User: How does a nanobody grip a surface where arginines, histidines and acidic groups lie among exposed hydrophobic side chains? Covering the greasy parts can pay, but burying a polar group without a partner costs energy. The target is an OB-fold nucleic acid binding domain-containing protein from Synergistales.

Target sequence: MNVLENAVAVAGRLHLVHGETIGENRMGRYFRFSVRQDTPWKDGSTRHDFLLARAYRPEVQNLLRELKEGTSIRVSGEIRSSVGSGEMYILADEVDILV

Starting nanobody: EVQLVESGGGLVQPGGSLRLSCAASDYISRFSALGWYRQAPGKGREFVAAIFSDDDTDYADSVKGRFTISRDNSKNTVYLQMNSLRAEDTAVYYCAAFNAWSGGKTYWGQGTQVTVSS

Computed backbone of the complex, before any changes:
């Protein structure tokens, strides 16, 4: 067995799912959100990415519930996939507000 | 299932103005981003403008300072104010709505023709 490495940190603007922020599965209730990154591209255009994320830790969910759309945040955690859909998402361990 | 209907296109002289509207069949506040694209004959569809759920905006370099995207959530309508129109702005303009959570699904309108000619 080789060393398993799975760590990610992204920063961007909080994007909240209208009416679809709470999900539940065998691991419990989670808060669904995304991080929007606007990246200048070398051809002068801007790339817009919505990096999907979930938070299961209660303290992280409580923080996210009080944040407004577009708040600058940094999310750290790991990349996971949903077994049913195969959808990739960041499993958020920490969310920090950026100023 | 989401329908987008553009209107406001037409024939206009160089230097003129047009305002495009895009009426949505669902609350536009539900989308991650709303935008306008355009396609001239024989060319690919190109980005024009976008407005995000936090009202931040983005524009193609070729339209910055001349075009303004906006929205009115109460009317479920997205607008594109086009000023100082040029011949190279001639295209079919498409409204688009993007939903990040449905596998990144984009809904498209049928398009409205804008022709800039003297």
């Amino acid at each position: 067995m080789n060393v398993l490495e799975n760590a990610v940190a992204v920063a961007g603007r909080l994007h909240l799912v209208h009416g679809e922020t709470i999900g539940e599965n065998r691991m419990g209730r989670y808060f669904r959100f995304s991080v929007r990154q606007d990246t200048p591209w070398k051809d002068g255009s801007t790339r817009h990415d919505f990096l999907l994320a979930r938070a299961y830790r209660p303290e992280v969910q409580n923080l996210l519930r009080e944040l407004k759309e577009g708040t600058s945040i940094r999310v750290s955690g790991e990349i996971r996939s949903s077994v049913g859909s195969g959808e990739m998402y960041i499993l958020a361990d920490e969310v920090d507000i950026l100023v | 299932e989401v329908q987008l209907v553009e209107s406001g296109g037409g024939l206009v002289q160089p230097g003129g103005s047009l305002r495009l509207s895009c009426a949505a069949s669902d609350y536009i506040s539900r989308f991650s981003a709303l935008g306008w694209y355009r396609q001239a004959p024989g060319k690919g569809r190109e980005f024009v403008a976008a407005i995000f759920s936090d009202d931040d905006t983005d524009y193609a370099d070729s339209v910055k300072g001349r075009f303004t995207i906006s929205r009115d959530n109460s009317k479920n309508t997205v607008y594109l104010q086009m000023n100082s129109l040029r011949a190279e702005d001639t295209a079919v303009y498409y409204c688009a709505a993007f939903n990040a959570w449905s596998g990144g699904k984009t809904y498209w309108g049928q398009g409205t023709q804008v022709t800039v000619s003297s």

Expert: The starting design divides the job among its loops. CDR1 meets the target's His15, His18 and Phe50. CDR2 pairs aspartates with the target's Arg13 and Arg36, while CDR3 lays hydrophobic side chains over its Val17, Phe50 and Leu52. All structures and binding changes here are computed, with no measurement to confirm them. Numbering is sequential along each chain, without an antibody scheme.

User: Is complex formation favoured or disfavoured by tryptophan in place of the binder's Ser32, tyrosine in place of Asp54 and histidine in place of Asp56?

Expert: Strongly disfavoured, in the prediction. Ser32 hydrogen-bonds to the target's His15, and both aspartates form salt bridges with its Arg13 and Arg36. The mutant has no reliable modelled position, so lost charge pairing and crowding by tryptophan are only plausible causes. The starting design remains the running best.

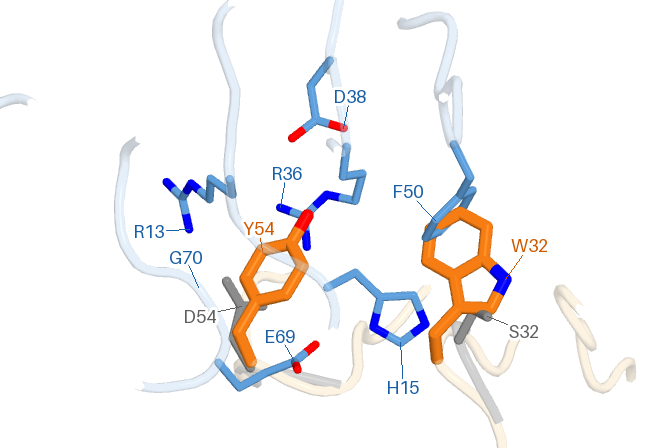
Tryptophan in place of Ser32 and tyrosine in place of Asp54, overlaid on the earlier pose, with old side chains gray, new ones orange and target residues, including Arg13, His15 and Arg36, blue. The close-ups each come from a single predicted structure, whose polar contacts are dashed; the text follows the consensus of the predictions, so the two can differ.

User: Give a verdict on tyrosine in place of Phe98, valine in place of Ala100 and phenylalanine in place of Trp101: tighter, looser or the same?

Expert: Much tighter, as computed. Tyr98 still rests on the target's Phe50, and Val100 reaches its Leu52 as well as Phe50. Phe101 keeps tryptophan's target neighbours, His15, Val17, Arg32, Phe33, Ser34 and Leu52, and adds Leu16 and a backbone hydrogen bond to Arg32. The smaller ring may seat better while valine fills space nearby, though no single edit can take the credit. All three carry forward.

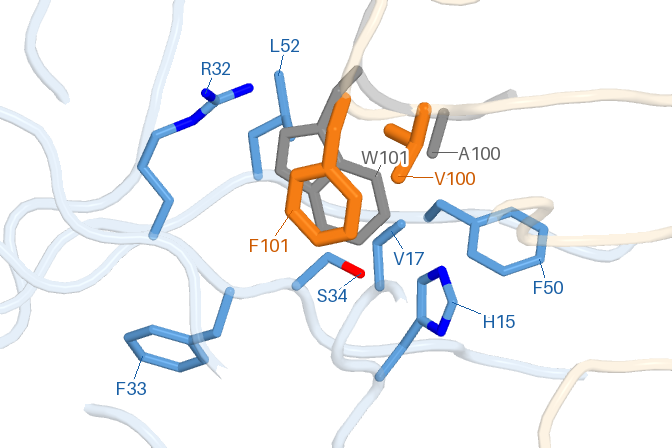
Phenylalanine in place of Trp101 and valine in place of Ala100, beside the target's Val17, Phe50 and Leu52.

User: With leucine in place of Phe52 and glycine in place of Phe101, is the binder better or worse than the running best?

Expert: It is predicted to bind far worse. Phe52 lies against the target's Arg36, His48 and Phe50, and Phe101 covers the patch around its Val17. No trustworthy pose emerges without these rings. Glycine probably leaves that patch bare and makes the loop more flexible.

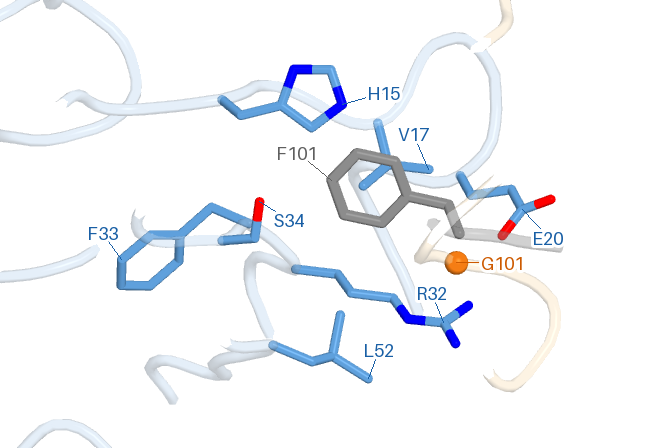
Glycine in place of Phe101, near the target's His15, Val17 and Leu52.

User: Would threonine in place of Ser32 and arginine in place of Phe101 tighten or loosen the grip?

Expert: Loosen it greatly, by prediction. Ser32 fits against the target's His15 and Phe50, where an extra methyl group may crowd it. Arginine would put a positive charge on a partly hydrophobic patch beside the target's Arg32. Either could matter, but the mutant's contacts are uncertain.

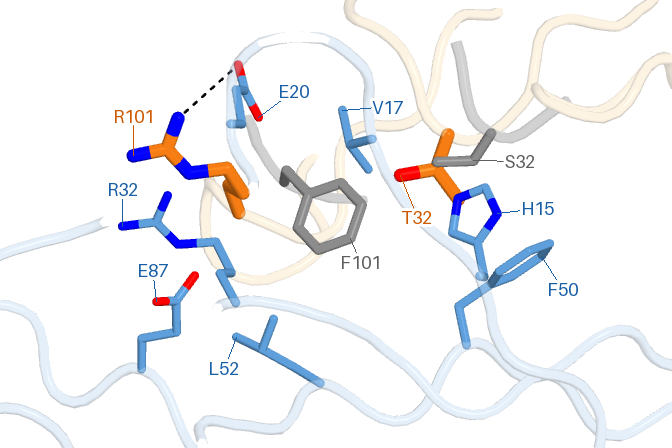
Arginine in place of Phe101 and threonine in place of Ser32, with the target's His15, Arg32 and Phe50.

User: True or false: asparagine in place of Ser32 and alanine in place of Val100 change binding very little.

Expert: False; computed binding deteriorates sharply, and no dependable pose remains. Alanine presumably gives up valine's reach to the target's Leu52, while asparagine may be too long to reproduce serine's hydrogen bond to its His15.

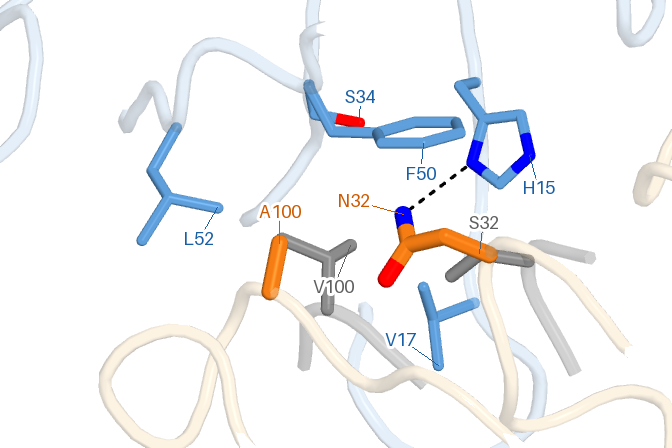
Asparagine in place of Ser32 and alanine in place of Val100, by the target's His15, Phe50 and Leu52.

User: Do tyrosine in place of Phe52 and leucine in place of Ser53 favour or disfavour the complex?

Expert: They are predicted to disfavour it heavily. Ser53 hydrogen-bonds to the target's His15 and Glu69, which a leucine side chain cannot do. Tyrosine adds a hydroxyl that needs room near the target's Arg36 and His48. With the mutant's placement unresolved, both remain suspects.

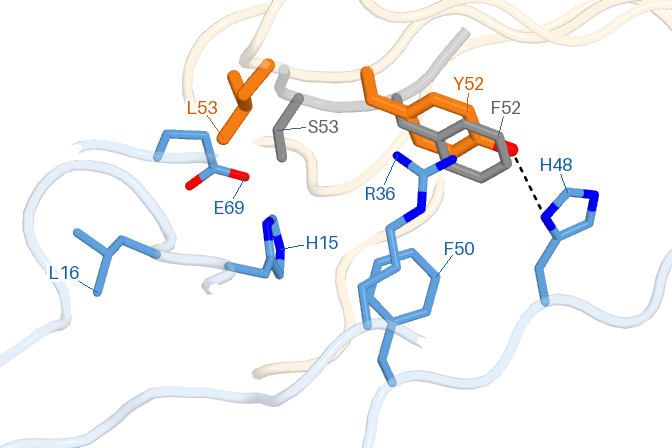
Tyrosine in place of Phe52 and leucine in place of Ser53, among the target's His15, Arg36, His48 and Glu69.

User: What is the verdict on tyrosine in place of Val100 and tryptophan in place of Phe101?

Expert: Much looser predicted binding. Valine and phenylalanine both touch the target's Leu52, and enlarging them together may overfill that part of the interface. The modelled complex is too uncertain to confirm a clash.

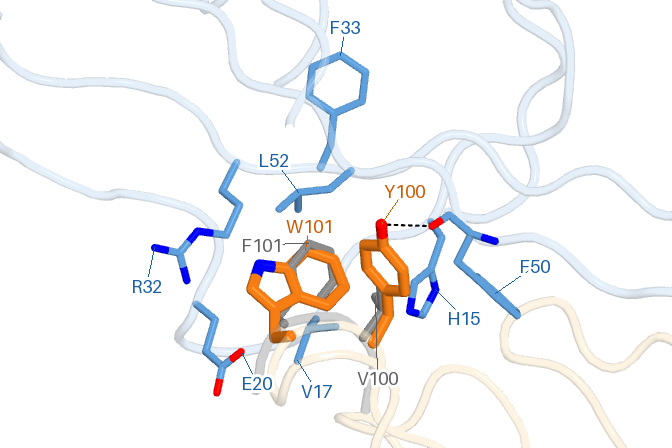
Tryptophan in place of Phe101 and tyrosine in place of Val100, near the target's Val17, Phe50 and Leu52.

User: Do threonine in place of Ser53 and tryptophan in place of Phe101 make a better or worse binder?

Expert: A far worse one, as modelled. Thr53 preserves the hydrogen bonds to the target's His15 and Glu69. Trp101 gains one to His15, but loses the contact with the target's Leu16 and the backbone hydrogen bond to its Arg32. The larger ring may seat the loop less well, although threonine could share the blame.

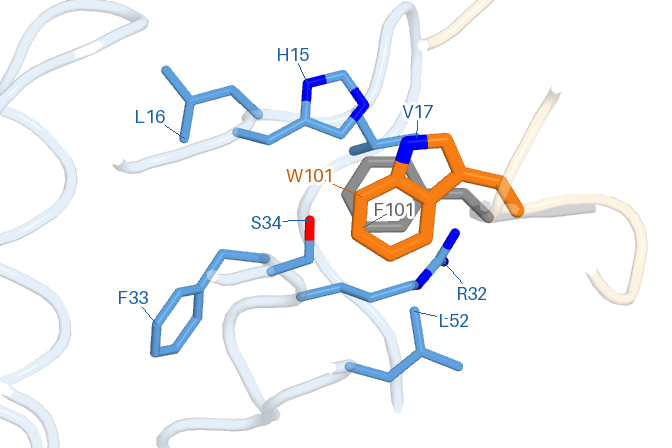
Tryptophan in place of Phe101, with the target's His15, Leu16 and Arg32.

User: Would glycine in place of Ala33 and glutamate in place of Asp58 tighten or loosen the hold?

Expert: The expected hold is much looser, with no clear pose. Ala33 only grazes the target's Phe50, while Asp58 hydrogen-bonds to its His48. Glutamate keeps the charge but may overshoot that partner, and glycine may unsettle CDR1.

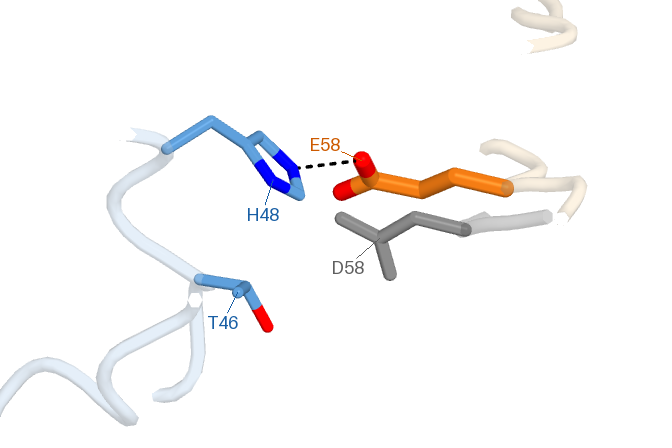
Glutamate in place of Asp58, beside the target's Thr46 and His48.

User: True or false: isoleucine in place of Ser29 and leucine in place of Phe52 leave binding nearly unchanged.

Expert: False; predicted binding falls steeply. Isoleucine lacks the hydroxyl of Ser29, which hydrogen-bonds to the target's His18, and leucine offers less surface than phenylalanine to its Arg36, His48 and Phe50. This mutant cannot be placed reliably, and alone it does not separate the two effects.

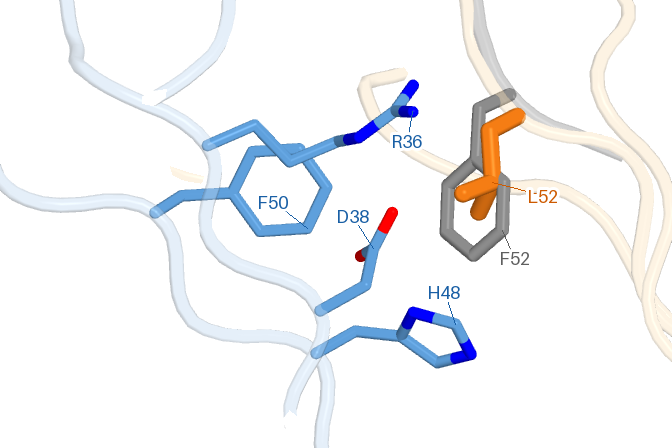
Leucine in place of Phe52, near the target's Arg36, His48 and Phe50.

User: Is complex formation favoured or disfavoured by aspartate in place of Ser29 and leucine in place of Phe52?

Expert: Neither; it is predicted to be about the same. Asp29 only brushes the target's His18. The binder's Leu52 keeps the target's Arg36 and His48 but loses Phe50, and Asp56 loses its salt bridge to the target's Arg13. This mutant differs from the previous one only at position 29, so aspartate suits that spot better than isoleucine, at least alongside leucine. The running best stays as it is.

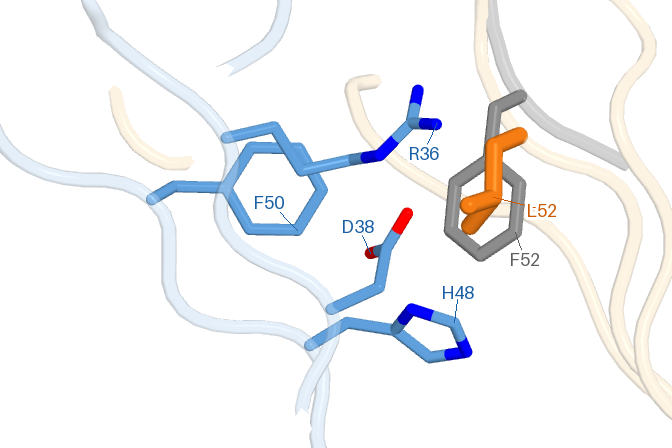
Leucine in place of Phe52, with the target's Arg36, Asp38, His48 and Phe50.

User: Tighter, looser or the same with threonine in place of Ser29, isoleucine in place of Arg30 and aspartate in place of Phe52?

Expert: Far looser, according to the prediction. Ser29 and Arg30 both meet the target's His18, and what their replacements touch is unknown. Aspartate exchanges a broad ring for a small charged group in an already acidic loop, probably sacrificing packing against the target's His48 and Phe50.

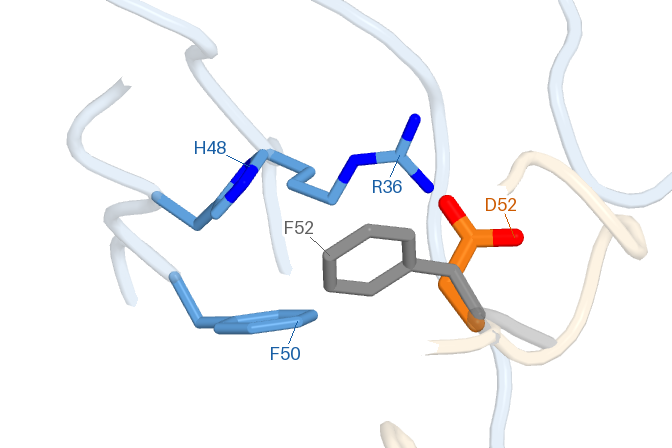
Aspartate in place of Phe52, overlaid on the earlier pose beside the target's Arg36, His48 and Phe50.

User: Is the binder better or worse with leucine in place of Phe31, isoleucine in place of Asn99 and isoleucine in place of Phe101?

Expert: Much worse in the calculation, which yields no convincing pose. Phe31 scarcely reaches the target's His15 and Asn99 has no lasting target contact, so those edits might act through loop shape. At position 101, branched isoleucine is hydrophobic but may not cover the patch as a flat ring does.

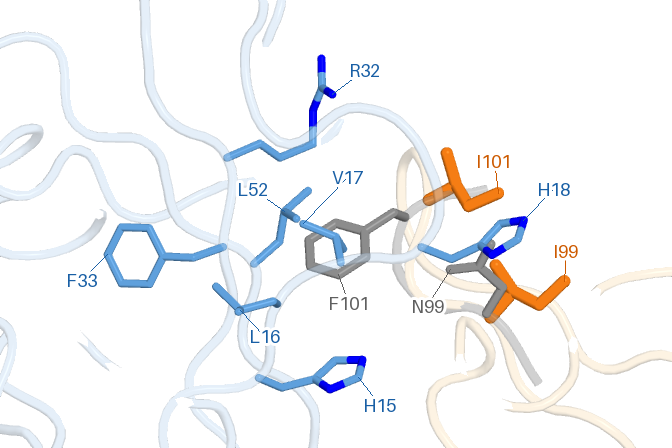
Isoleucine in place of both Phe101 and Asn99, near the target's His15, Val17 and Leu52.

User: Would serine in place of Asp58, leucine in place of Val100 and glycine in place of Phe101 tighten or loosen the grip?

Expert: Loosen it severely, as computed. Serine may fall short of the target's His48, which Asp58 reaches, and a longer side chain at 100 seems unlikely to replace all the packing of Phe101. The new contacts cannot be assigned with confidence.

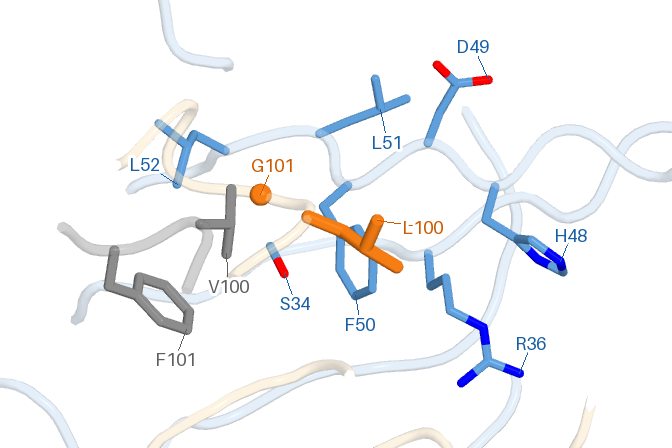
Glycine in place of Phe101 and leucine in place of Val100, overlaid on the earlier pose by the target's Ser34, Phe50 and Leu52.

User: True or false: lysine in place of Ser53 and aspartate in place of Asn99 change binding very little.

Expert: False; predicted binding improves. Lys53 gives up serine's hydrogen bonds to the target's His15 and Glu69, but lies against both and hydrogen-bonds to the backbone of its Leu16. A positive charge near Glu69 may help, though no salt bridge appears. Position 99 has no stable target contact before or after, so any contribution is probably indirect. Both edits join the running best.

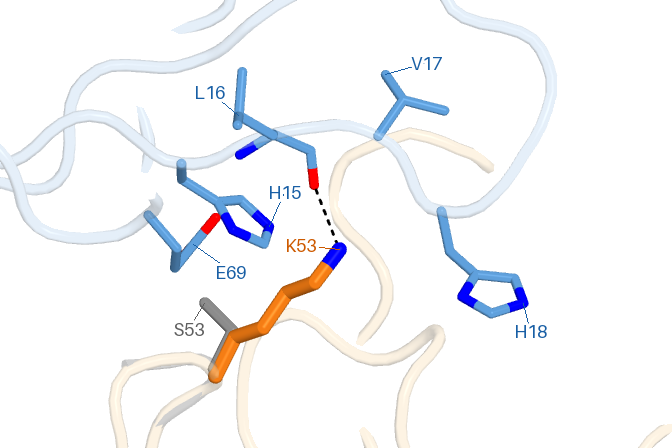
Lysine in place of Ser53, with the target's His15, Leu16 and Glu69.

User: Do glutamate in place of Ser29 and glycine in place of Ser102 favour or disfavour the complex?

Expert: They favour it, in the prediction. In the running best, Ser29 now only skims the target's His18, whereas the longer Glu29 rests against it. Neither residue at 102 holds a target contact, though glycine might ease the turn next to Phe101. Their shares are unknown, and both carry forward.

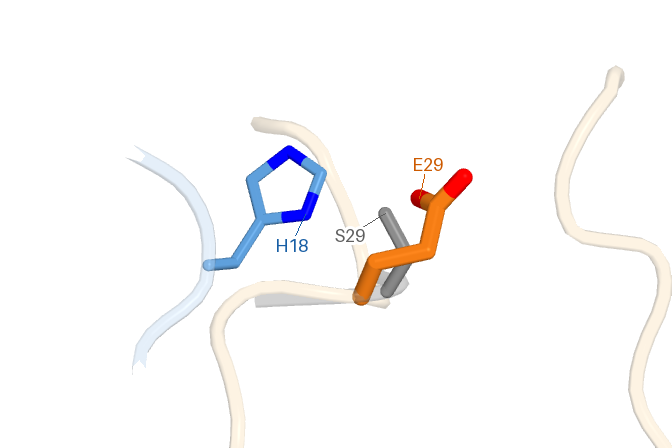
Glutamate in place of Ser29, beside the target's His18.

User: Give a verdict on phenylalanine in place of Tyr27 and serine in place of Phe101.

Expert: Much looser modelled binding, without a settled pose. Tyr27 makes no persistent target contact, whereas Phe101 touches the target's Leu16, Val17, Leu52 and their neighbours. Trading that ring for a small polar group is the likelier cause.

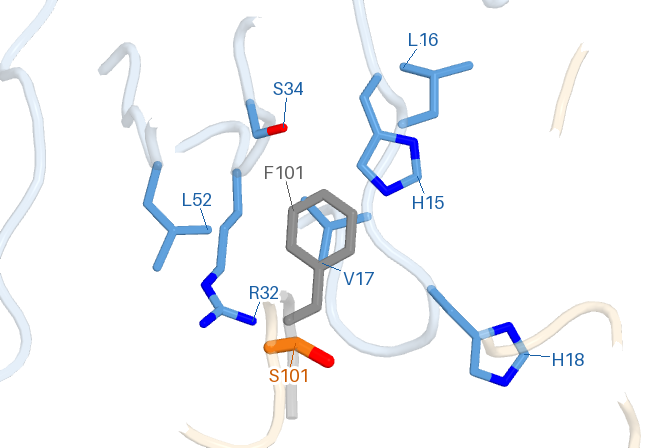
Serine in place of Phe101, near the target's Leu16, Val17 and Leu52.

User: With threonine in place of Ile28 and tryptophan in place of Phe101, is the binder better or worse?

Expert: It is expected to bind worse. Position 28 has no regular target partner either way. Trp101 covers the patch and hydrogen-bonds to the target's His15, but again loses the backbone hydrogen bond to its Arg32. The binder's Ala33 also loses its packing against the target's Phe50. The extra bulk may shift the fit, though threonine could also alter CDR1.

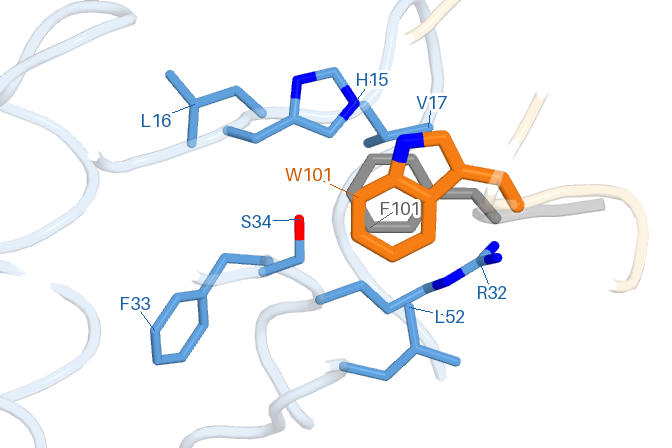
Tryptophan in place of Phe101, among the target's His15, Val17 and Arg32.

User: Would glutamine in place of Arg30, phenylalanine in place of Lys53 and tyrosine in place of Phe101 tighten or loosen the grip?

Expert: The predicted grip is far looser. Arg30 leans on the target's His18, and Lys53 gives its Leu16 backbone a hydrogen bond that a phenyl ring cannot supply. Tyrosine might bury an unpaired hydroxyl. With no credible pose, the cause stays open.

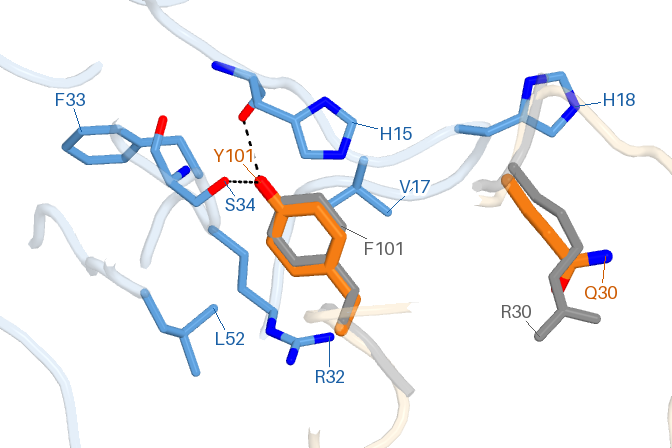
Tyrosine in place of Phe101 and glutamine in place of Arg30, with the target's Val17, His18 and Arg32.

User: Which design is best overall?

Expert: The one with glutamate in place of Ser29, lysine in place of Ser53, tyrosine in place of Phe98, aspartate in place of Asn99, valine in place of Ala100, phenylalanine in place of Trp101 and glycine in place of Ser102. It is predicted to bind far better than the start, with a confidently modelled interface.

Its sequence: EVQLVESGGGLVQPGGSLRLSCAASDYIERFSALGWYRQAPGKGREFVAAIFKDDDTDYADSVKGRFTISRDNSKNTVYLQMNSLRAEDTAVYYCAAYDVFGGGKTYWGQGTQVTVSS

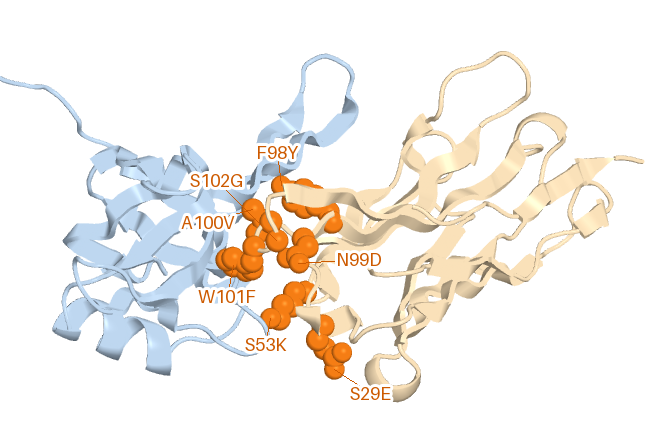
The whole final complex, with the target pale blue, the binder pale orange and side chains that differ from the start as orange spheres.

User: What does this target want from a binder?

Expert: The predictions favour a closely fitted hydrophobic centre with polar partners around it, though every mutant combines edits, so preferences at single positions are inferences. In CDR3, they favour phenylalanine at 101 on the target's His15, Leu16, Val17 and Leu52, with a backbone hydrogen bond to its Arg32. Valine at 100 and an aromatic ring at 98 cover the target's Phe50.

In CDR2, they favour keeping Asp54 paired with the target's Arg13 and Arg36, Asp56 with its Arg36, and Asp58 with its His48. Position 52 suits phenylalanine, with leucine tolerated in one combination, and 53 suits a lysine reaching the target's Leu16 backbone. In CDR1, they favour small Ser32 and Ala33 near the target's Phe50, with Glu29 and Arg30 against its His18.

The predictions argue against removing the CDR2 aspartates, enlarging Ser32 or putting bulky hydrophobic side chains at 29 or 53. Most consistently, they argue against replacing Phe101: every mutant that does so fares worse, whether the substitute is smaller, larger, polar or charged.